The starting design was a 63-residue helical minibinder that lay against its target, an acyltransferase, mainly through its third and fourth helices.

Target sequence: MRSLNQLIRVQRVLVAIKRAYYTRFWGMDIHPTCVFSLSARFDKTHPKGVHVGAETYIAFDVAILAHDMTRVLQCHTRIGNRCFIGARSIILPGVEIGDGCVIGSGSVVTKSIPAGSIAAGNPATVLRSNIEVGPFGRFTALVDETLRRERDATLQDRTEA

Starting binder sequence: DERDEFLEELFRKYGSSHMSRESYKIVVALFRSGKITADQFFQLLVDKDLARIFLEEYEEENQ

Folding the sequences together gives this model.
């Protein structure tokens, strides 16, 4: 247990250093509570177009793009609060992902995603709406109950104390 | 039972892209036995590098 806590703390320190590099040197708008894999890529061509909200997790090899070379226009790509962006996903320029979204691994998000959505695929489509999630896209007990109801309708209270 | 179904859903949504089913079983066992908290469980599930380092150390200690 102490070893795992130390690993988590080291990971968070490395993320904080890299977040400072992106925000102070490149001018990206990344919330201090955003946690991301060190392999995540944030667009340095138009860094002021990169916006990531509070308590959002960005998984490994995700690419967040904020430039549109075909129109030579300033694009603003925004990921909201309490999101989970699944590994190897690509977020296209100008996309807005609302608060509390879960983006499946390997997705290509070509269009904006409404708040409280689960989306996946290439191109990504909304698979489920009106979900509630906690920090870093974690499902709440209420959302857990709803998902279980759709599968079985019997799995409700055993996960909470 | 119902907790198994919930944990399987978490694997599908967060861990299946980078975590083997065997590795996931270890993490679930640690969670169920109380050796890791729910927050630690989730961090292992979503962070490929954290999971790799921790599970390698765990296997060395419990071989």

Binder Leu44, Leu50, Ile53 and Phe54 covered a hydrophobic helical patch formed by target Leu4, Leu7 and Ile8. Binder Lys13, Tyr14, His18, Val46 and Lys48 met the aromatic loop residues of the target: Tyr57, Phe60, Phe84 and Phe139. Binder Asp39 formed a salt bridge with target Arg138. All structures, and every verdict on whether binding rose, fell or held, came from computation rather than measurement.

## Mutant 1

The substitution p.Val46Lys ranked about level with the starting design, which remained the running best. In helix 3, binder Val46 had rested against target Tyr57 and Phe84, with a backbone hydrogen bond to Tyr57. Lysine found no lasting partner and the binder adopted a different pose, so the tie did not show that this aromatic site accepted a charge.

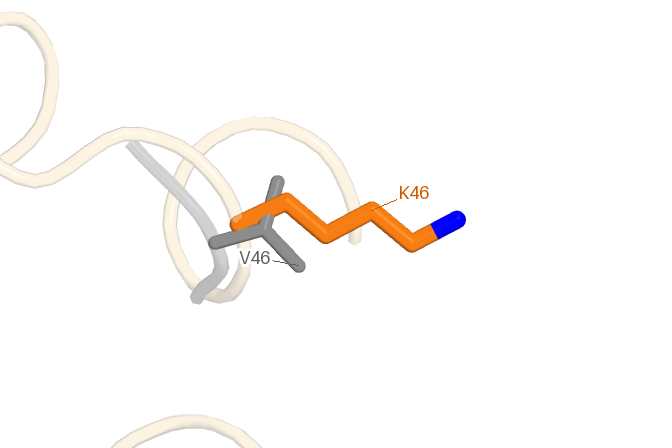
The site of p.Val46Lys, with the old binder laid onto the new pose, the old side chain gray and the new one orange; target residues, blue in close-ups, were too distant to draw. Here and below, any dashes link polar atoms that lie close in one sampled model; only those that persist from model to model count as bonds in the text.

## Mutant 2

With p.Lys13Val, the modelled interface improved greatly, and this mutant became the running best. Binder Lys13 in helix 1 had leaned on target Phe139, whereas valine only grazed target Phe84, Val102 and Phe139. Elsewhere, binder Arg3 and Glu9 gained salt bridges to target Glu150 and Arg128, respectively, and binder Arg32 reached Glu150 too. Removing a long, charged side chain from hydrophobic surroundings may have let the helix settle more favorably.

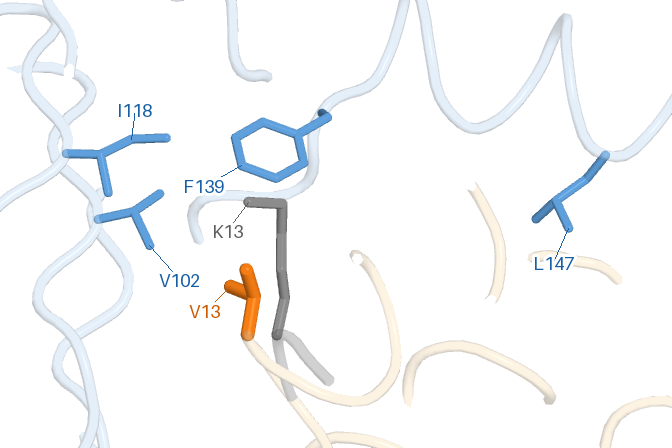
The substitution p.Lys13Val among target Val102, Ile118, Phe139 and Leu147.

## Mutant 3

The combination p.Arg3Lys/p.Ala38Pro/p.Val46Lys was predicted to impair binding severely and was dropped. Beforehand, binder Arg3 had paired with target Glu150, binder Ala38 had skimmed target Arg138, and binder Val46 had lain against target Tyr57 and Phe84. The mutant could not be placed reliably, leaving its contacts unknown. Proline in helix 3 and a charge beside aromatic rings were both plausible liabilities, but this mutant did not separate the substitutions.

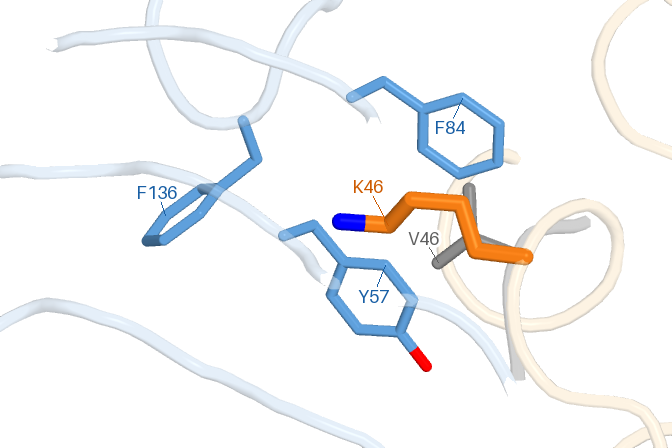
The p.Val46Lys site with target Tyr57, Phe84 and Phe136.

## Mutant 4

The predicted effect of p.Phe54Trp was neutral, so phenylalanine stayed. In helix 4, tryptophan kept the contacts with target Met1 and Leu4, added target Leu7, and hydrogen-bonded to the backbone of target Arg2. The pose shifted, however: binder Arg3 lost its salt bridge, and binder Phe6 exchanged target Val143 and Thr146 for Ala141. The local gains of the larger ring may have been offset elsewhere.

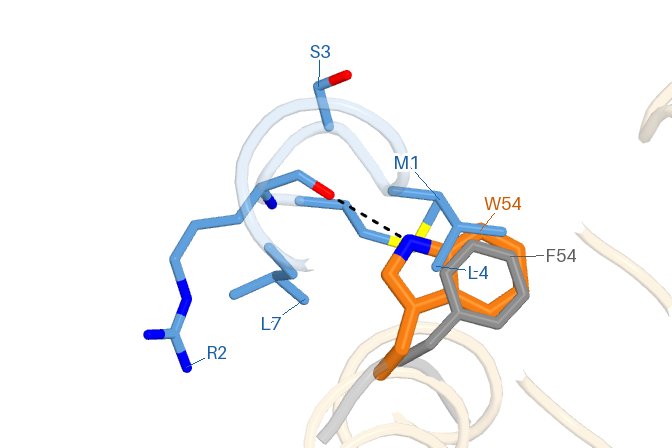
The substitution p.Phe54Trp beside target Met1, Arg2, Ser3, Leu4 and Leu7.

## Mutant 5

The p.Arg3Met mutant ranked worse than the running best and was set aside. Arg3, in the binder's N-terminal loop, had formed a salt bridge with target Glu150, while uncharged methionine made no persistent contact. The binder also shifted, separating its Phe6 from target Val143 and Thr146 and its Ser17 from target Phe60. The charge pair probably helped position this version of the binder.

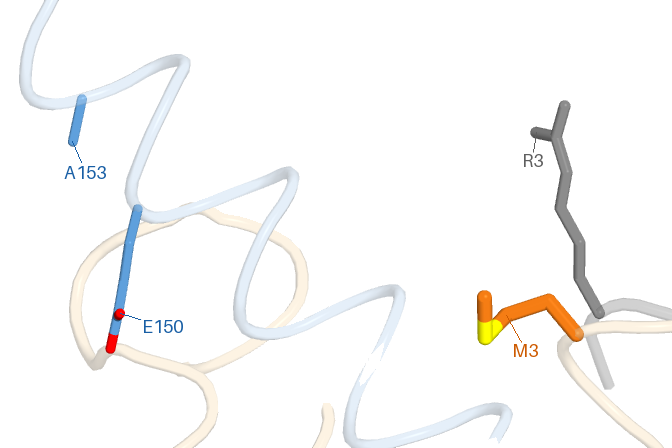
The substitution p.Arg3Met near target Glu150 and Ala153.

## Mutant 6

The substitution p.Phe6Pro was expected to enhance affinity substantially and was carried forward. Binder Phe6, early in helix 1, had touched target Leu142, Val143, Thr146 and Leu147; proline touched only Thr146. Its neighbors gained, with binder Leu7 meeting target Thr146 and Glu150 and binder Glu9 meeting target Leu142. Binder Arg3 lost its salt bridge, and binder Tyr14 its packing against target Phe139. Proline is often tolerated near the start of a helix, and its compact, rigid ring may have seated this one better.

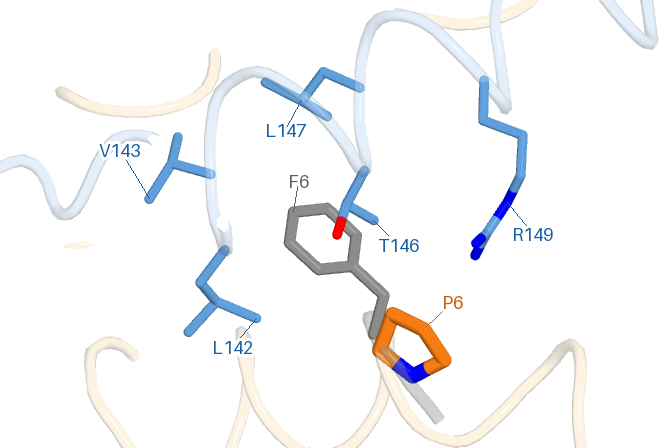
The substitution p.Phe6Pro with target Leu142, Val143, Thr146, Leu147 and Arg149.

## Mutant 7

The modelled interface deteriorated with p.Phe31Leu, which was not kept. From helix 2, binder Phe31 had spanned target Leu147, Glu150 and Arg151, with a backbone hydrogen bond to Arg151. Leucine retained only Leu147, and the hydrogen bond from binder Asp47 to target Tyr57 also disappeared. The broad aromatic ring seemed better able to cover this target helix.

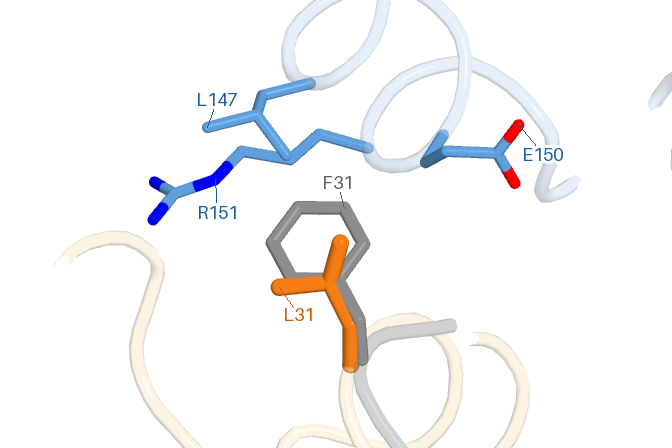
The substitution p.Phe31Leu facing target Leu147, Glu150 and Arg151.

## Mutant 8

Together, p.Val28Ala/p.Gln43Asp/p.Val46Leu were predicted to improve binding, and all three entered the running best. Binder position 28 had no stable target contact with either side chain. Binder Asp43 stayed against target Ile8 and replaced glutamine's hydrogen bond to target Arg12 with salt bridges to Arg12 and Arg138. Binder Leu46 kept valine's contacts with target Tyr57 and Phe84 and regained the backbone hydrogen bond to Tyr57. An acid between arginines and a larger hydrophobic group against aromatic rings both made chemical sense, although no single substitution could be credited.

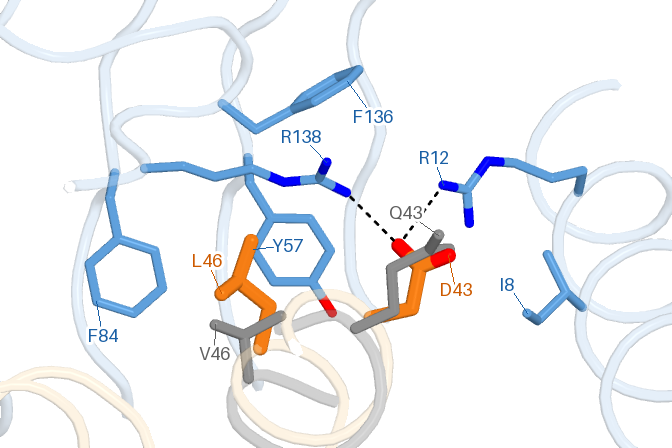
The p.Gln43Asp/p.Val46Leu sites with target Ile8, Arg12, Tyr57, Phe84, Phe136 and Arg138.

## Mutant 9

For p.Glu57Gln, the predicted effect was strongly negative, and glutamate was retained. Binder Glu57 in helix 4 had only brushed target Leu7, whereas glutamine lay against target Met1 and hydrogen-bonded to the backbone of target Arg2. These added contacts did not explain the result; the lost negative charge may have mattered.

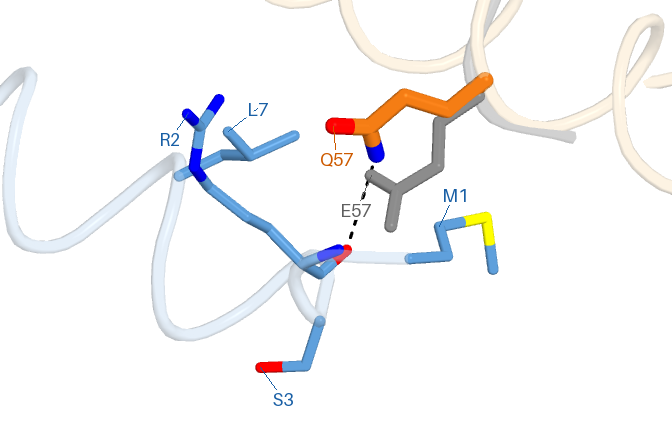
The substitution p.Glu57Gln near target Met1, Arg2, Ser3 and Leu7.

## Mutant 10

The p.Phe42Ile mutant ranked far worse and was discarded. Binder Phe42 in helix 3 had nestled against target Arg138, Thr140 and Val143, and with isoleucine no dependable binding pose emerged. Hydrophobicity alone was apparently insufficient: a shorter, beta-branched side chain probably could not fill the space of the flat ring.

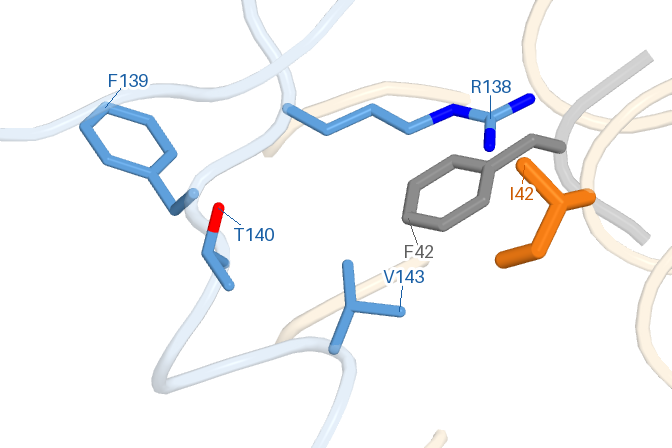
The substitution p.Phe42Ile with target Arg138, Phe139, Thr140 and Val143.

## Mutant 11

On its own, p.Ala38Pro was expected to reduce affinity sharply, so alanine stayed. Binder Ala38 had made only glancing contact with target Val143, yet the mutant's position on the target was uncertain. Proline lacks an amide hydrogen and restricts the backbone, and it may have disturbed helix 3 or crowded its surroundings. It could also have contributed to the outcome of mutant 3.

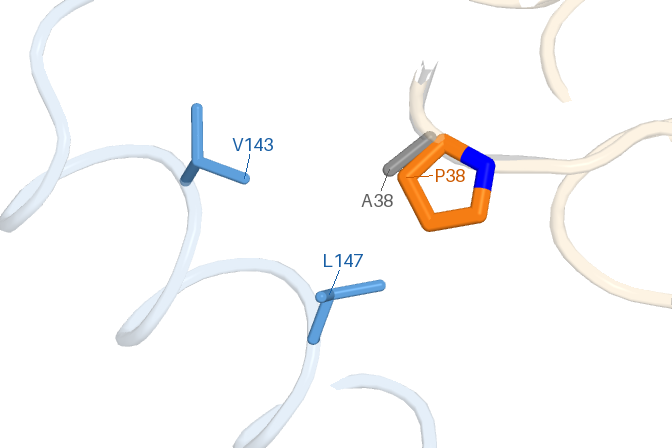
The substitution p.Ala38Pro beside target Val143 and Leu147.

## Mutant 12

With p.Asp47Glu, the modelled interface deteriorated markedly, and the running best stood. From the loop between helices 3 and 4, binder Asp47 had hydrogen-bonded to target Gln11 and Tyr57. Glutamate kept only the bond to Tyr57. As the charge was unchanged, the extra methylene probably spoiled the geometry needed to bridge both partners.

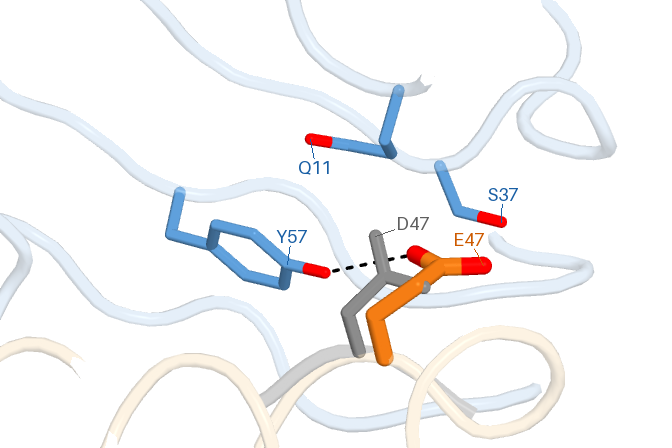
The substitution p.Asp47Glu with target Gln11, Ser37 and Tyr57.

## Mutant 13

The substitution p.Pro6Ser was predicted to impair binding and was not adopted. In the running best, binder Pro6 now sat against target Leu142, Glu145 and Arg149. Serine scarcely reached target Leu142 and Thr146, suggesting that small size could not replace proline's nonpolar ring and backbone restraint.

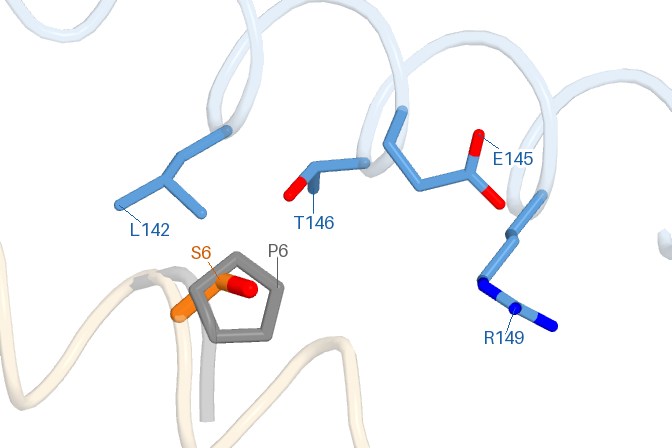
The substitution p.Pro6Ser beside target Leu142, Glu145, Thr146 and Arg149.

## Mutant 14

The p.Pro6Leu mutant ranked worse, leaving proline in place. Leucine contacted target Leu142, Val143 and Thr146, much as phenylalanine had, and binder Glu2 gained a salt bridge with target Arg149. However, binder Leu7 came away from target Thr146, and binder Glu9 and Leu10 from target Leu142. The larger side chain appeared to make its contacts at the expense of the rest of helix 1.

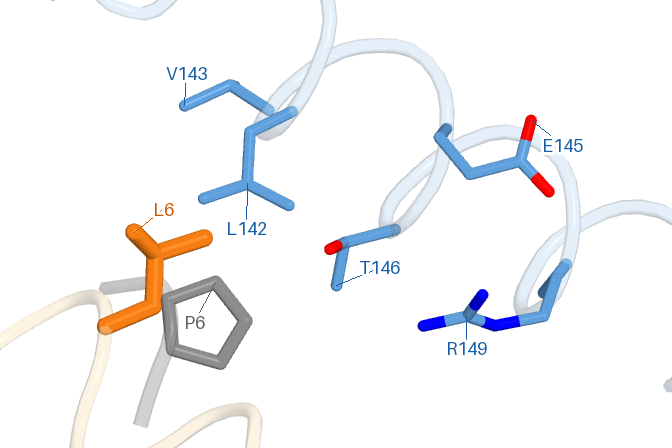
The substitution p.Pro6Leu with target Leu142, Val143, Glu145, Thr146 and Arg149.

## Mutant 15

The predicted effect of p.Leu7Ile/p.Asp39Lys/p.Phe42Ile was strongly negative, and none was kept. Binder Leu7 had touched target Thr146, while binder Asp39 and Phe42 had both engaged target Arg138. No trustworthy pose was obtained for the mutant. Lysine would be expected to repel that arginine, but p.Phe42Ile alone had already ranked far worse, so the cost of the other substitutions remained unknown.

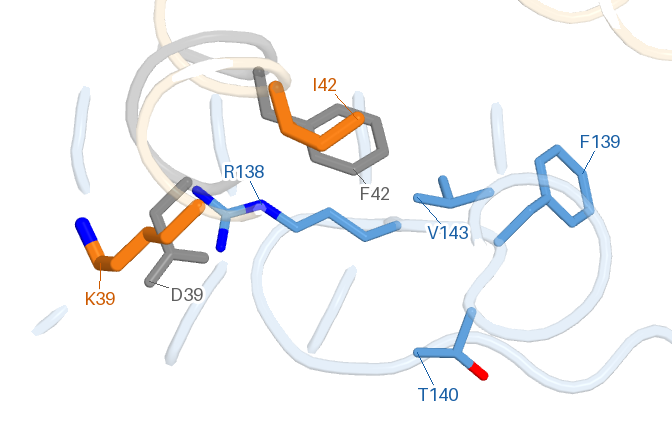
The p.Asp39Lys/p.Phe42Ile sites with target Arg138, Phe139, Thr140 and Val143.

## Mutant 16

The charge reversal p.Glu57Lys was expected to reduce affinity greatly and was rejected. Lysine had no consistent partner where glutamate had grazed target Leu7. Farther away, binder Pro6 lost target Leu142, and binder Asp47 lost its hydrogen bond to target Tyr57. Both replacements of Glu57 removed a negative charge, hinting at an electrostatic or structural role that direct contacts did not reveal.

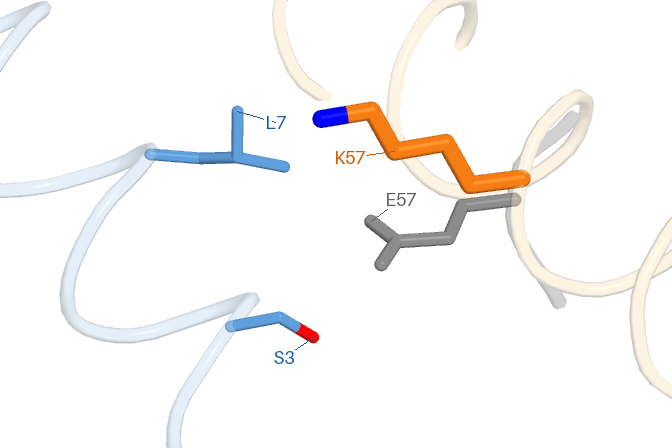
The substitution p.Glu57Lys near target Ser3 and Leu7.

## Mutant 17

The combination p.Glu5Asp/p.Tyr14Arg/p.Leu50Ile ranked far worse and went no further. Its placement was too uncertain to assign contacts. Binder Tyr14 had lain against target Phe84 and Phe139 and hydrogen-bonded to the backbone of Gly137 and Phe139. Binder Leu50 had covered target Leu4, Leu7 and Ile8, while binder Glu5 had hardly met target Arg149. Losing the tyrosine was a plausible cause, but it was not tested alone.

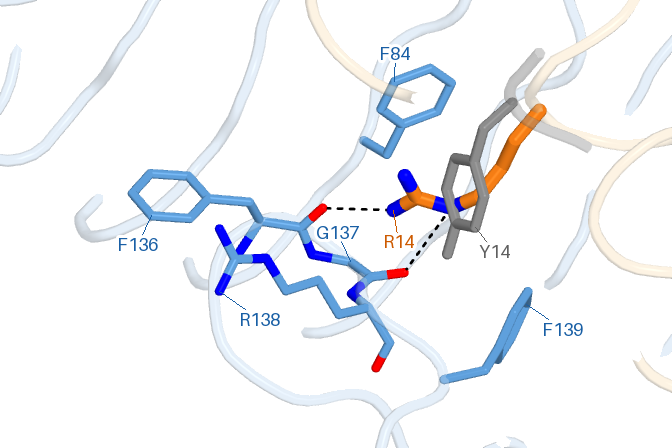
The p.Tyr14Arg site among target Phe84, Phe136, Gly137, Arg138 and Phe139.

## Mutant 18

The substitution p.Pro6Gln was predicted to impair binding severely, and proline stayed. Of proline's target partners, glutamine kept only Leu142. Binder Leu7, Glu9 and Phe41 also lost their respective contacts with target Thr146, Leu142 and Val143. Proline had now outranked aromatic, aliphatic and polar alternatives, consistent with its ring setting the position of helix 1.

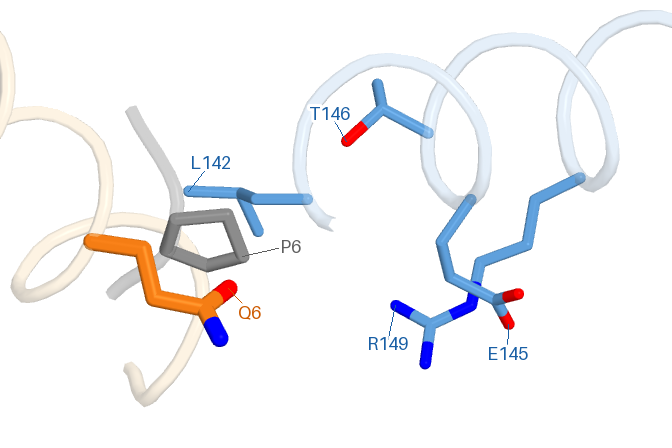
The substitution p.Pro6Gln facing target Leu142, Glu145, Thr146 and Arg149.

## Mutant 19

The modelled interface deteriorated greatly with p.Leu30Ala, which was not retained. Neither side chain at this helix 2 position held a contact with the target, but binder Phe54 parted from target Leu4. Leucine may have supported the binder's own fold, helping to present helix 4.

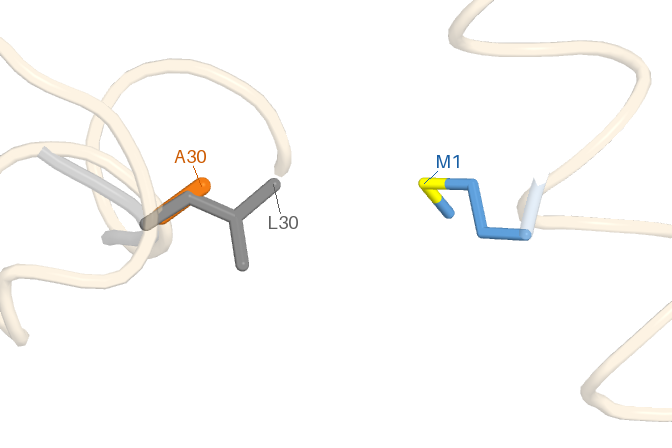
The substitution p.Leu30Ala with target Met1.

## The resulting design

The overall best was mutant 8, which carried p.Phe6Pro/p.Lys13Val/p.Val28Ala/p.Gln43Asp/p.Val46Leu relative to the start. It ranked far better than the starting design, and its interface was predicted with confidence.

Final binder sequence: DERDEPLEELFRVYGSSHMSRESYKIVAALFRSGKITADQFFDLLLDKDLARIFLEEYEEENQ

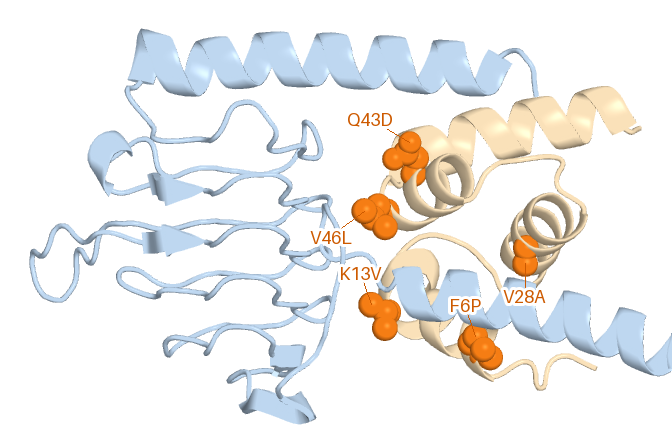
The whole final complex, with the target pale blue, the binder pale orange and side chains differing from the start shown as orange spheres.

The predictions favored hydrophobic coverage of three target surfaces. The target's N-terminal helix took binder Leu44, Leu50, Ile53 and Phe54, with no advantage from tryptophan at 54. Its aromatic loops took binder Tyr14, Leu46 and a small nonpolar residue at 13 in preference to lysine. The target helix around Val143 was best served by phenylalanines at binder positions 31 and 42 and proline at 6.

Around these surfaces, the favored design placed binder Asp39 and Asp43 by target Arg138, with Asp43 also reaching target Arg12, and the short binder Asp47 between target Gln11 and Tyr57. The predictions argued against aliphatic replacements at binder positions 31 and 42, a longer acid at 47 and proline at 38. They also favored keeping binder Leu30 and Glu57, even though these made little or no direct contact with the target.